# Fitting a nanobody to a DUF1922 domain

A glutamine on the short loop between a strand and a helix marks the middle of this binding site, offering an amide that can both donate and accept hydrogen bonds. It belongs to a DUF1922 domain-containing protein from a Candidatus Bathyarchaeota archaeon.

Target sequence: MKKGKGFRKRGLNVTITHIVRCIRCGELLLAKNEQETRTCPYCGNRILIEKTQKVASAQSAYEASVLLRKMKEETAARKNLTADRGS

Starting nanobody: QVQLVESGGGLVQPRGSLRLSCAASGFSIEYTLMSWYRQAPGKEREMVSTIGVLPGSTNYSDSVKGRFTISRDNAKNTVYLHMNSLKPEDTAVYYCNAHTSNNGPWGQGTQVTVSS

Predicted complex (target, then binder):
């Protein structure tokens, strides 16, 4: 019996990494496209990757980490700007 | 509302060129991976090119490398696919995708036909 194939050359294959938002705590984290679940490192919620909002995507681990860092910095800056000073 | 609209397809002779456009609305392409796919009749949809958010973050399938160039214009919220040296095997419906969900926002596609 012959093994059907070792390689598929039908198109470009890249590993897509998503930036997802935990529905329970709102924190952003990375998830690879092929993962089924991930535990949120901030609140412990179990995240079903298939059903979670993907806010951005990247095609390398490095690019994904850069995006995540930028988004967290923007979120932190937004919290500082909107911190309750007058109430 | 998220929407992708492909355009620029048509009938072209072998060795010809076309430029496809993917105009996005309802989100910014500046902060996410964008891709071009194609699907020929009776075949599975295949990814042919990607452009990420960092400088130089482009990829091409072996079948199009050296002939196709992907680019983006963030001010126009549009991604392009410049196709050179077209061959009959490039005949397909071309789609763009934003990868912002498992299903991703798909465009409607644009037909490219390279006469033999």
């Amino acid at each position: 019996m012959k093994k059907g194939k070792g390689f598929r050359k039908r198109g470009l294959n890249v590993t897509i990494t998503h930036i997802v938002r935990c529905i329970r705590c709102g924190e952003l984290l990375l998830a690879k496209n092929e993962q089924e679940t991930r535990t949120c490192p901030y609140c412990g919620n179990r995240i079903l990757i298939e059903k979670t909002q993907k806010v951005a995507s990247a095609q390398s681990a490095y690019e994904a980490s850069v995006l995540l860092r930028k988004m967290k910095e923007e979120t932190a800056a937004r919290k500082n700007l909107t911190a309750d000073r007058g109430s | 509302q998220v929407q992708l609209v492909e355009s620029g397809g048509g009938l072209v002779q072998p060795r010809g060129s076309l430029r496809l456009s993917c105009a996005a609305s309802g989100f910014s392409i500046e902060y996410t991976l964008m891709s071009w796919y194609r699907q020929a009749p009776g075949k599975e949809r295949e990814m042919v090119s990607t452009i990420g958010v960092l400088p130089g973050s482009t990829n091409y399938s072996d079948s199009v490398k050296g002939r196709f160039t992907i680019s983006r214009d963030n001010a126009k919220n549009t991604v392009y696919l410049h196709m050179n040296s077209l061959k009959p095997e490039d005949t397909a419906v071309y789609y763009c995708n934003a990868h912002t969900s498992n299903n991703g926002p798909w465009g409607q596609g644009t037909q490219v036909t390279v006469s033999s």

All structures and outcomes here are computed, and none has been confirmed by experiment. Residues are numbered sequentially along each chain, without an antibody numbering scheme.

That glutamine is target Q59. At the start it hydrogen-bonds with T50, S57 and N59 of the binder's CDR2 loop, whose V53 and L54 rest on the target helix. In CDR1, binder L33 pairs its backbone with strand residue S57 of the target. The framework holds the target loop from R10 to V14, and CDR3 reaches target I16 and E50. Each round mutates the incumbent, the best design so far, and is judged against it.

## The strand edge and the glutamine beside it

Round 1 makes L33I+L54N+S57V+S101T, and predicted binding is far weaker. The model cannot place this variant reliably, so only the old contacts offer clues. Binder L54 lies against target Y62, E63 and V66, where asparagine would offer less nonpolar surface, and valine at binder position 57 has no hydroxyl for hydrogen bonding. Either could contribute.

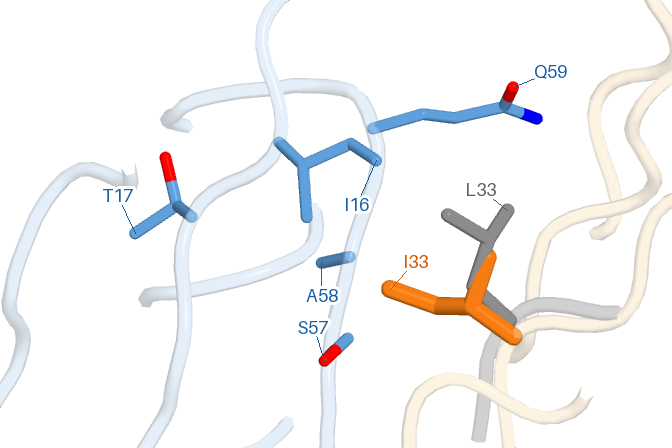
L33I, laid onto the earlier pose, with the old side chain gray, the new one orange, and target I16, S57, A58 and Q59 blue. Throughout, dashed lines are the polar contacts of just the one model drawn; the text follows the consensus of the predictions, so the two can differ.

In round 2, T50L+I51D+L54H+S101K comes out far behind in the prediction. No trustworthy complex emerges. Leucine cannot reproduce the hydrogen bond from binder T50 to target Q59, while I51 hardly meets the target, so aspartate there might disturb the nanobody's own packing.

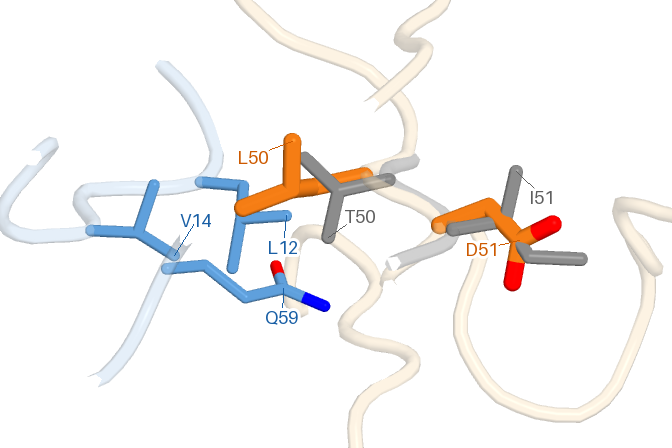
T50L and I51D, superposed on the earlier pose near target L12, V14 and Q59.

Round 3, T32V+H99K+N103K+G104S, is less likely to bind, by the model. Binder K99 keeps the histidine's contacts, and positions 103 and 104 still have no steady ones. V32 loses the threonine's packing against target A56 and its hydrogen bond to the target S57 backbone, and neighbouring L33 loses its backbone pairing. A loosened strand edge is a plausible cause.

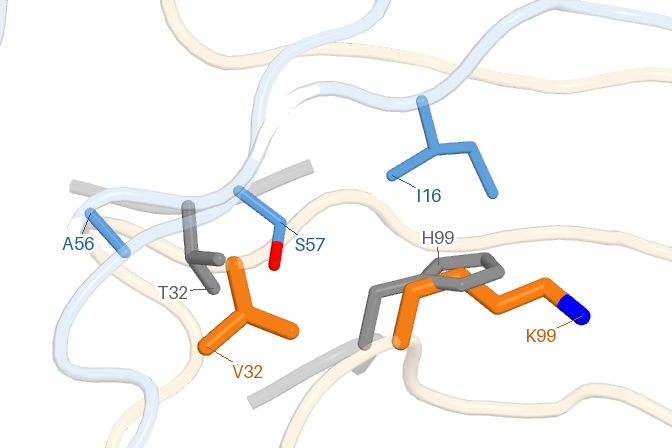
H99K and T32V beside target I16, A56 and S57.

With T32I+T50A+L54V+S57T in round 4, predicted binding is about the same. The hydrogen bonds of binder T32 and T50 disappear, and V54 covers less of the helix than leucine does. Meanwhile binder Y31 settles against target A56, pairs with the target S57 backbone and hydrogen-bonds to target E74. Gains and losses may cancel, and the starting design remains the incumbent.

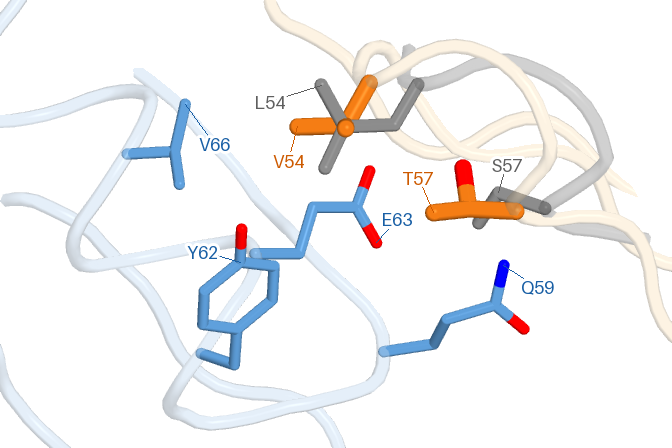
L54V and S57T with target Q59, Y62, E63 and V66.

Round 5 tries Y31R+G52L+L54E+S101A, which falls far behind in the prediction. Its placement is uncertain. Binder G52 sits close to target Q59 and E63, perhaps with no room for a large side chain, and L54E would bring a negative charge up to the acidic target E63.

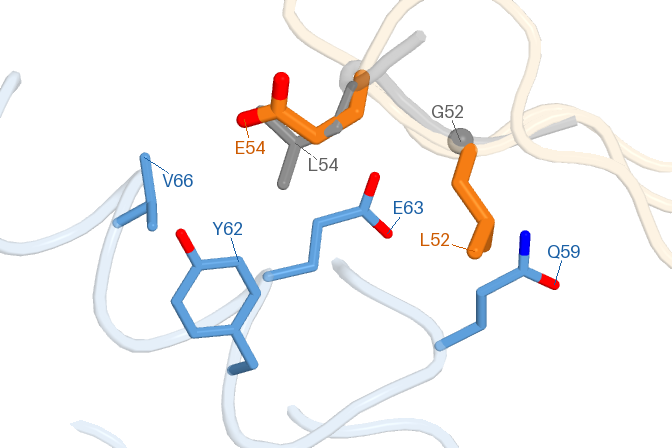
L54E and G52L, overlaid on the earlier pose with target Q59, Y62, E63 and V66.

Round 6 changes one residue, N59Y, and predicted binding is much weaker. The binder's asparagine fits against target L12 and V14 while hydrogen-bonding to target Q59. With tyrosine, the model finds no dependable arrangement, which suggests that this spot suits a compact polar side chain better than a large ring.

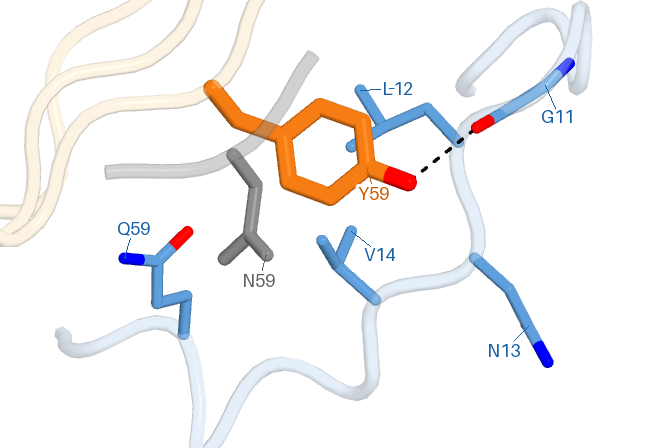
N59Y among target G11, L12, N13, V14 and Q59.

## CDR3 and the strand around target K54

In round 7, S101P comes out behind in the prediction. Both serine and proline only graze target K54, but farther away binder T32 loses its hold on target A56 and S57. Proline's rigid backbone may shift how the loops sit. New contacts from binder Y31 and T100 apparently do not compensate.

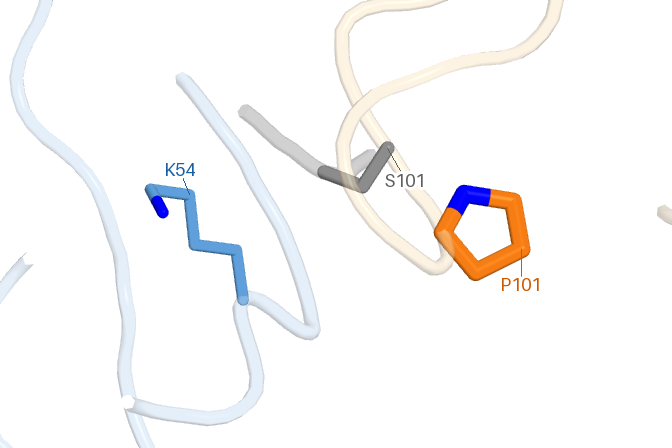
S101P near target K54, with the old binder laid onto the new pose.

Round 8 makes T32W+T58G+T100Y+N102W, and predicted binding is stronger. Binder W32 lies along the target from K54 to S57. W102 spreads over target H18, V20, I49, E50 and K54, where asparagine reaches only E50, while G58 and Y100 make little or no contact. Binder Y31 also gains backbone pairing with target S57, though binder S57 gives up hydrogen bonds. Broader packing by the flat indole rings may help, but this round cannot assign credit. All four mutations enter the new incumbent.

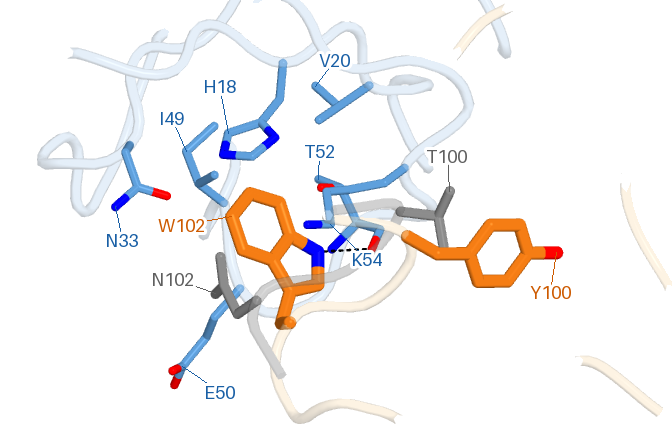
N102W and T100Y with target H18, V20, I49, E50 and K54.

G52I+V53L+S57T+S101T, in round 9, is far less likely to bind, by the model. There is no reliable structure to inspect. As in round 5, a bulky residue replaces binder G52 near target Q59 and E63, so crowding is a reasonable suspicion, although the other mutations prevent a firm conclusion.

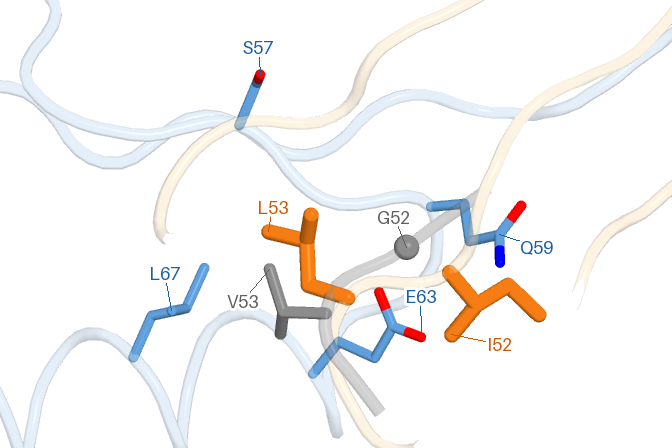
V53L and G52I, set onto the earlier pose beside target S57, Q59, E63 and L67.

Round 10 tests W102T alone, and it finishes about level in the prediction. Threonine keeps only the contact with target E50, and binder S101 loses a backbone hydrogen bond to target K54. The tryptophan's wide footprint therefore seems to add little, a reminder that touching more of a target need not improve a design. The incumbent keeps W102.

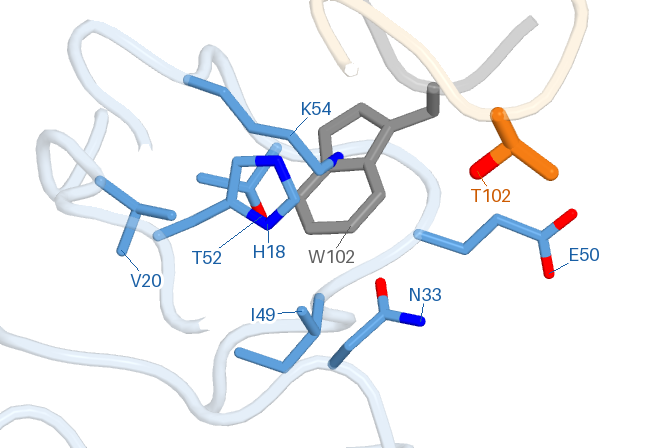
W102T facing target H18, V20, I49, E50 and K54.

## CDR1, between the strand and the helix

Round 11 combines W32V+L33G+H99Q+S101L, and predicted binding is far weaker. The variant has no convincing placement. In the incumbent, binder W32 and L33 cover the target strand, and L33 and H99 both touch target I16. Changing them together probably removes too much of this central packing.

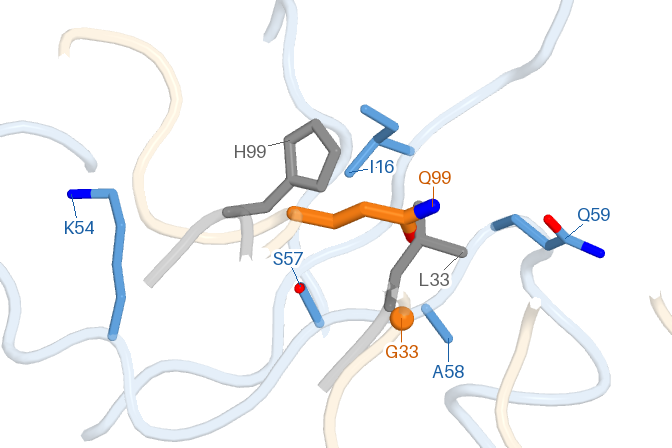
L33G and H99Q with target I16, K54, S57, A58 and Q59.

In round 12, L33A+T50I+I51R+V53L is about as likely to bind as the incumbent, by the model. Binder A33 retains backbone pairing with target S57 but packs only against A58. Larger neighbours may make up the difference, since binder I50 reaches target L12, V14 and Q59, and binder L53 meets target A58. R51 has no lasting target contact. These mutations are not carried forward.

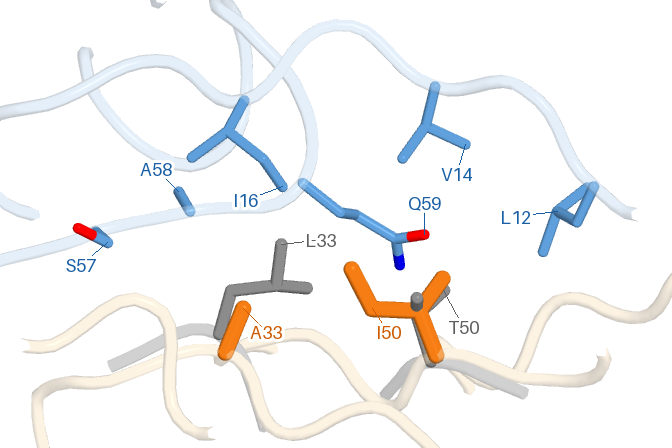
L33A and T50I beside target L12, V14, I16, A58 and Q59.

Round 13, L33T+G52W+N59S+Y100E, lands far behind in the prediction. Without a credible complex, explanations are tentative. Tryptophan may be too large for the binder's G52 position, and the shorter side chains at 33 and 59 could loosen the fit around target Q59.

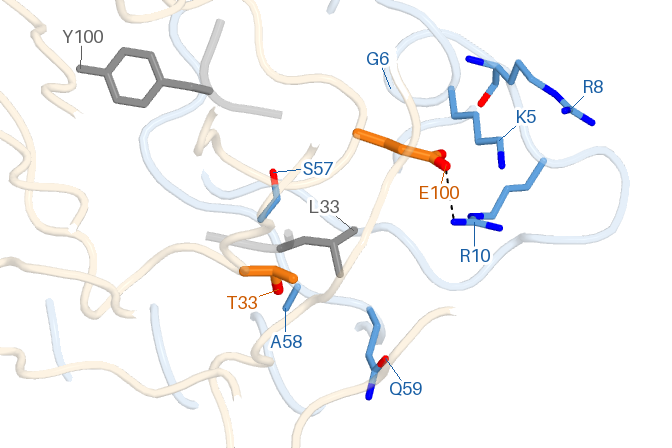
L33T and Y100E, drawn with target K5, R8, R10, S57 and Q59.

Round 14 makes the single mutation Y31M, and predicted binding is stronger. Methionine gives up the tyrosine's hydrogen bond to target E74, keeps the backbone pairing and the packing against target A56 and M71, and adds target L67. Its flexible, nonpolar chain seems to suit this hydrophobic patch between strand and helix. Binder H99 also gains a backbone hydrogen bond to target H18. The variant becomes the incumbent.

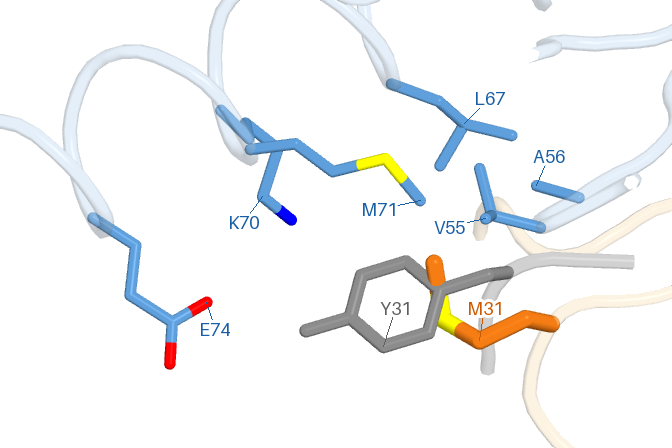
Y31M among target A56, L67, K70, M71 and E74.

With L33H+I51H+L54I+Y100D in round 15, the nanobody is much less likely to bind, by the model. Its position on the target is unresolved. Binder L33 normally nestles against target I16 and A58, where a rigid, more polar histidine may fit poorly, though the other mutations could share the blame.

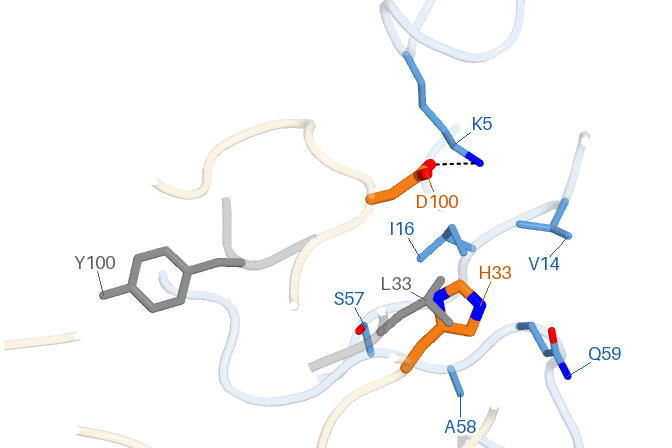
L33H and Y100D with target K5, V14, I16, S57, A58 and Q59.

## CDR3 and the surface around target H18

Round 16 makes M31L+W32I+L33G+W102N and comes out far behind in the prediction. The backbone pairing with target S57 survives, but the packing around it thins. Binder L31 misses target L67, I32 misses target K54 and V55, and G33 has no side chain to pack. Binder N102 only skims the target, and framework M47 loses its backbone bond to target L12. Strand pairing alone appears insufficient.

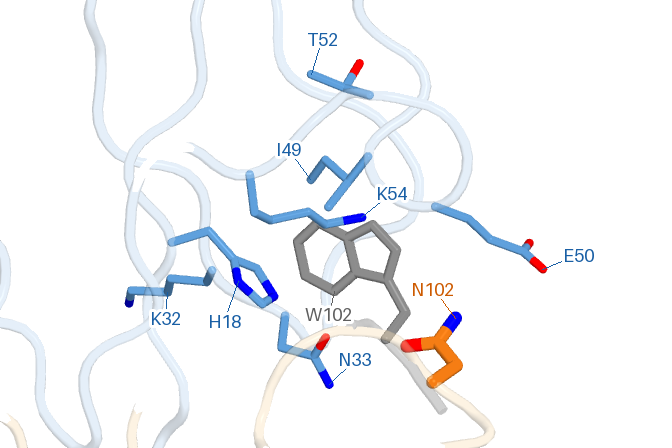
W102N near target H18, N33, I49, E50 and K54.

In round 17, Y100T makes predicted binding weaker. Neither residue does more than brush the target, so local contacts do not explain the result. Elsewhere, binder M47 loses its backbone bond to target L12 and its packing against V14, while binder D62 gains contacts with target R10 and G11. The effect may be indirect.

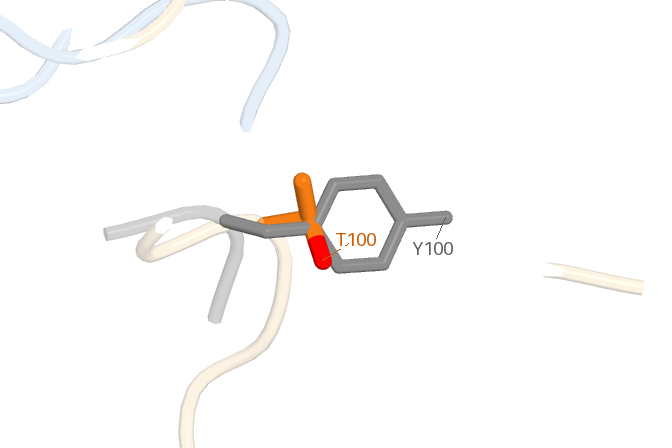
Y100T, with no target residue close enough to be drawn.

Round 18 brings L33E+I51P+H99N+Y100F, which is far less likely to bind, by the model. No clear docking arrangement results. Glutamate at binder position 33 would put a charge against the nonpolar target I16, and proline at 51 could distort the backbone leading into CDR2.

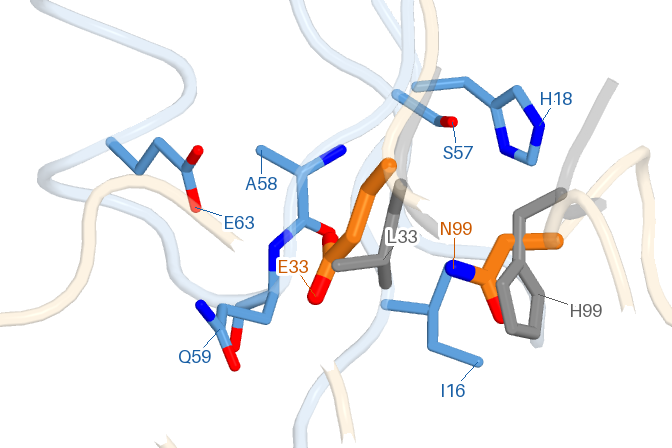
L33E and H99N, laid onto the earlier pose with target I16, H18, S57, A58 and Q59.

In round 19, T50V+Y100T+S101Q+W102T comes out ahead in the prediction. Binder V50 keeps its packing against target L12 while losing the hydrogen bond to Q59, and the three new CDR3 residues only brush the surface around target H18 and K54. These contacts offer no clear reason for the gain. Y100T is unfavorable alone and W102T neutral in an earlier background, so V50, Q101 or the combination may be responsible. All four are kept.

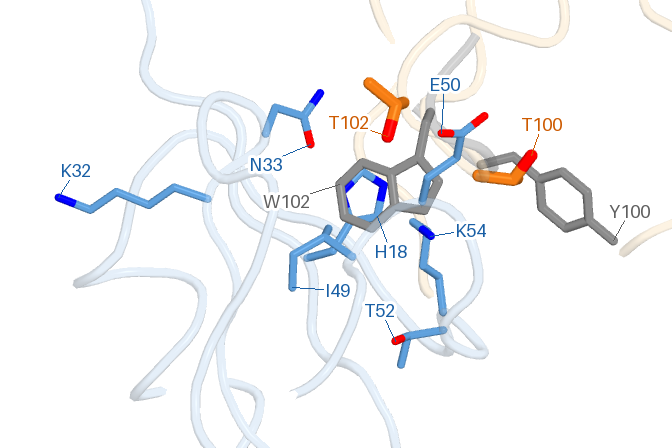
W102T and Y100T beside target H18, N33, E50 and K54.

## The whole interface

The round 19 design is the best overall, with far stronger predicted binding than the start and a confidently modelled interface. It carries Y31M+T32W+T50V+T58G+S101Q+N102T, with position 100 back at its original threonine.

Final nanobody: QVQLVESGGGLVQPRGSLRLSCAASGFSIEMWLMSWYRQAPGKEREMVSVIGVLPGSGNYSDSVKGRFTISRDNAKNTVYLHMNSLKPEDTAVYYCNAHTQTNGPWGQGTQVTVSS

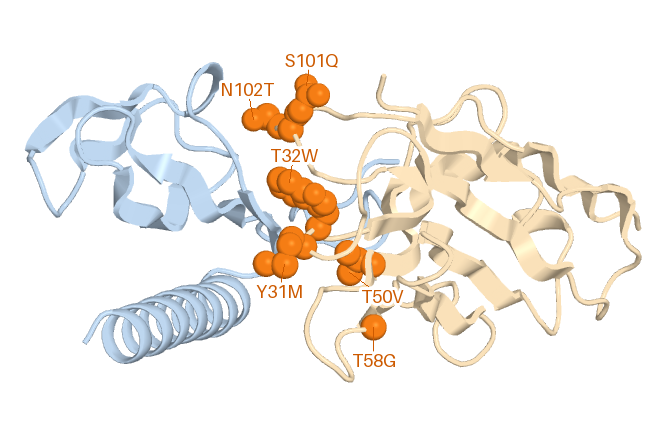
The final complex, with the target pale blue, the binder pale orange and the side chains that differ from the start as orange spheres.

The predictions favor a CDR1 that pairs its backbone with target S57 and surrounds that pairing with hydrophobic side chains. Methionine at binder position 31, reaching target A56, L67 and M71, is the only gain traced to a single mutation. Tryptophan at 32 covers the strand, and leucine at 33 spans target I16 to Q59. Alanine at 33 is tolerated in a variant with larger residues at 50 and 53.

Around this centre, the favored binder keeps a compact, polar N59 for target Q59, nonpolar V53 and L54 on the helix, and H99 against target I16. Binder V50 and framework residues E46, M47 and S61 hold the target loop around G11 and L12. Binder positions 100 to 102 need no large aromatic residue, though their effects depend on context.

The predictions argue against tyrosine at binder position 59 and proline at 101. Less certainly, because the evidence comes from combined mutations, they also disfavor bulk in place of G52, polar or charged residues at 54, and glycine, polar or charged residues at 33.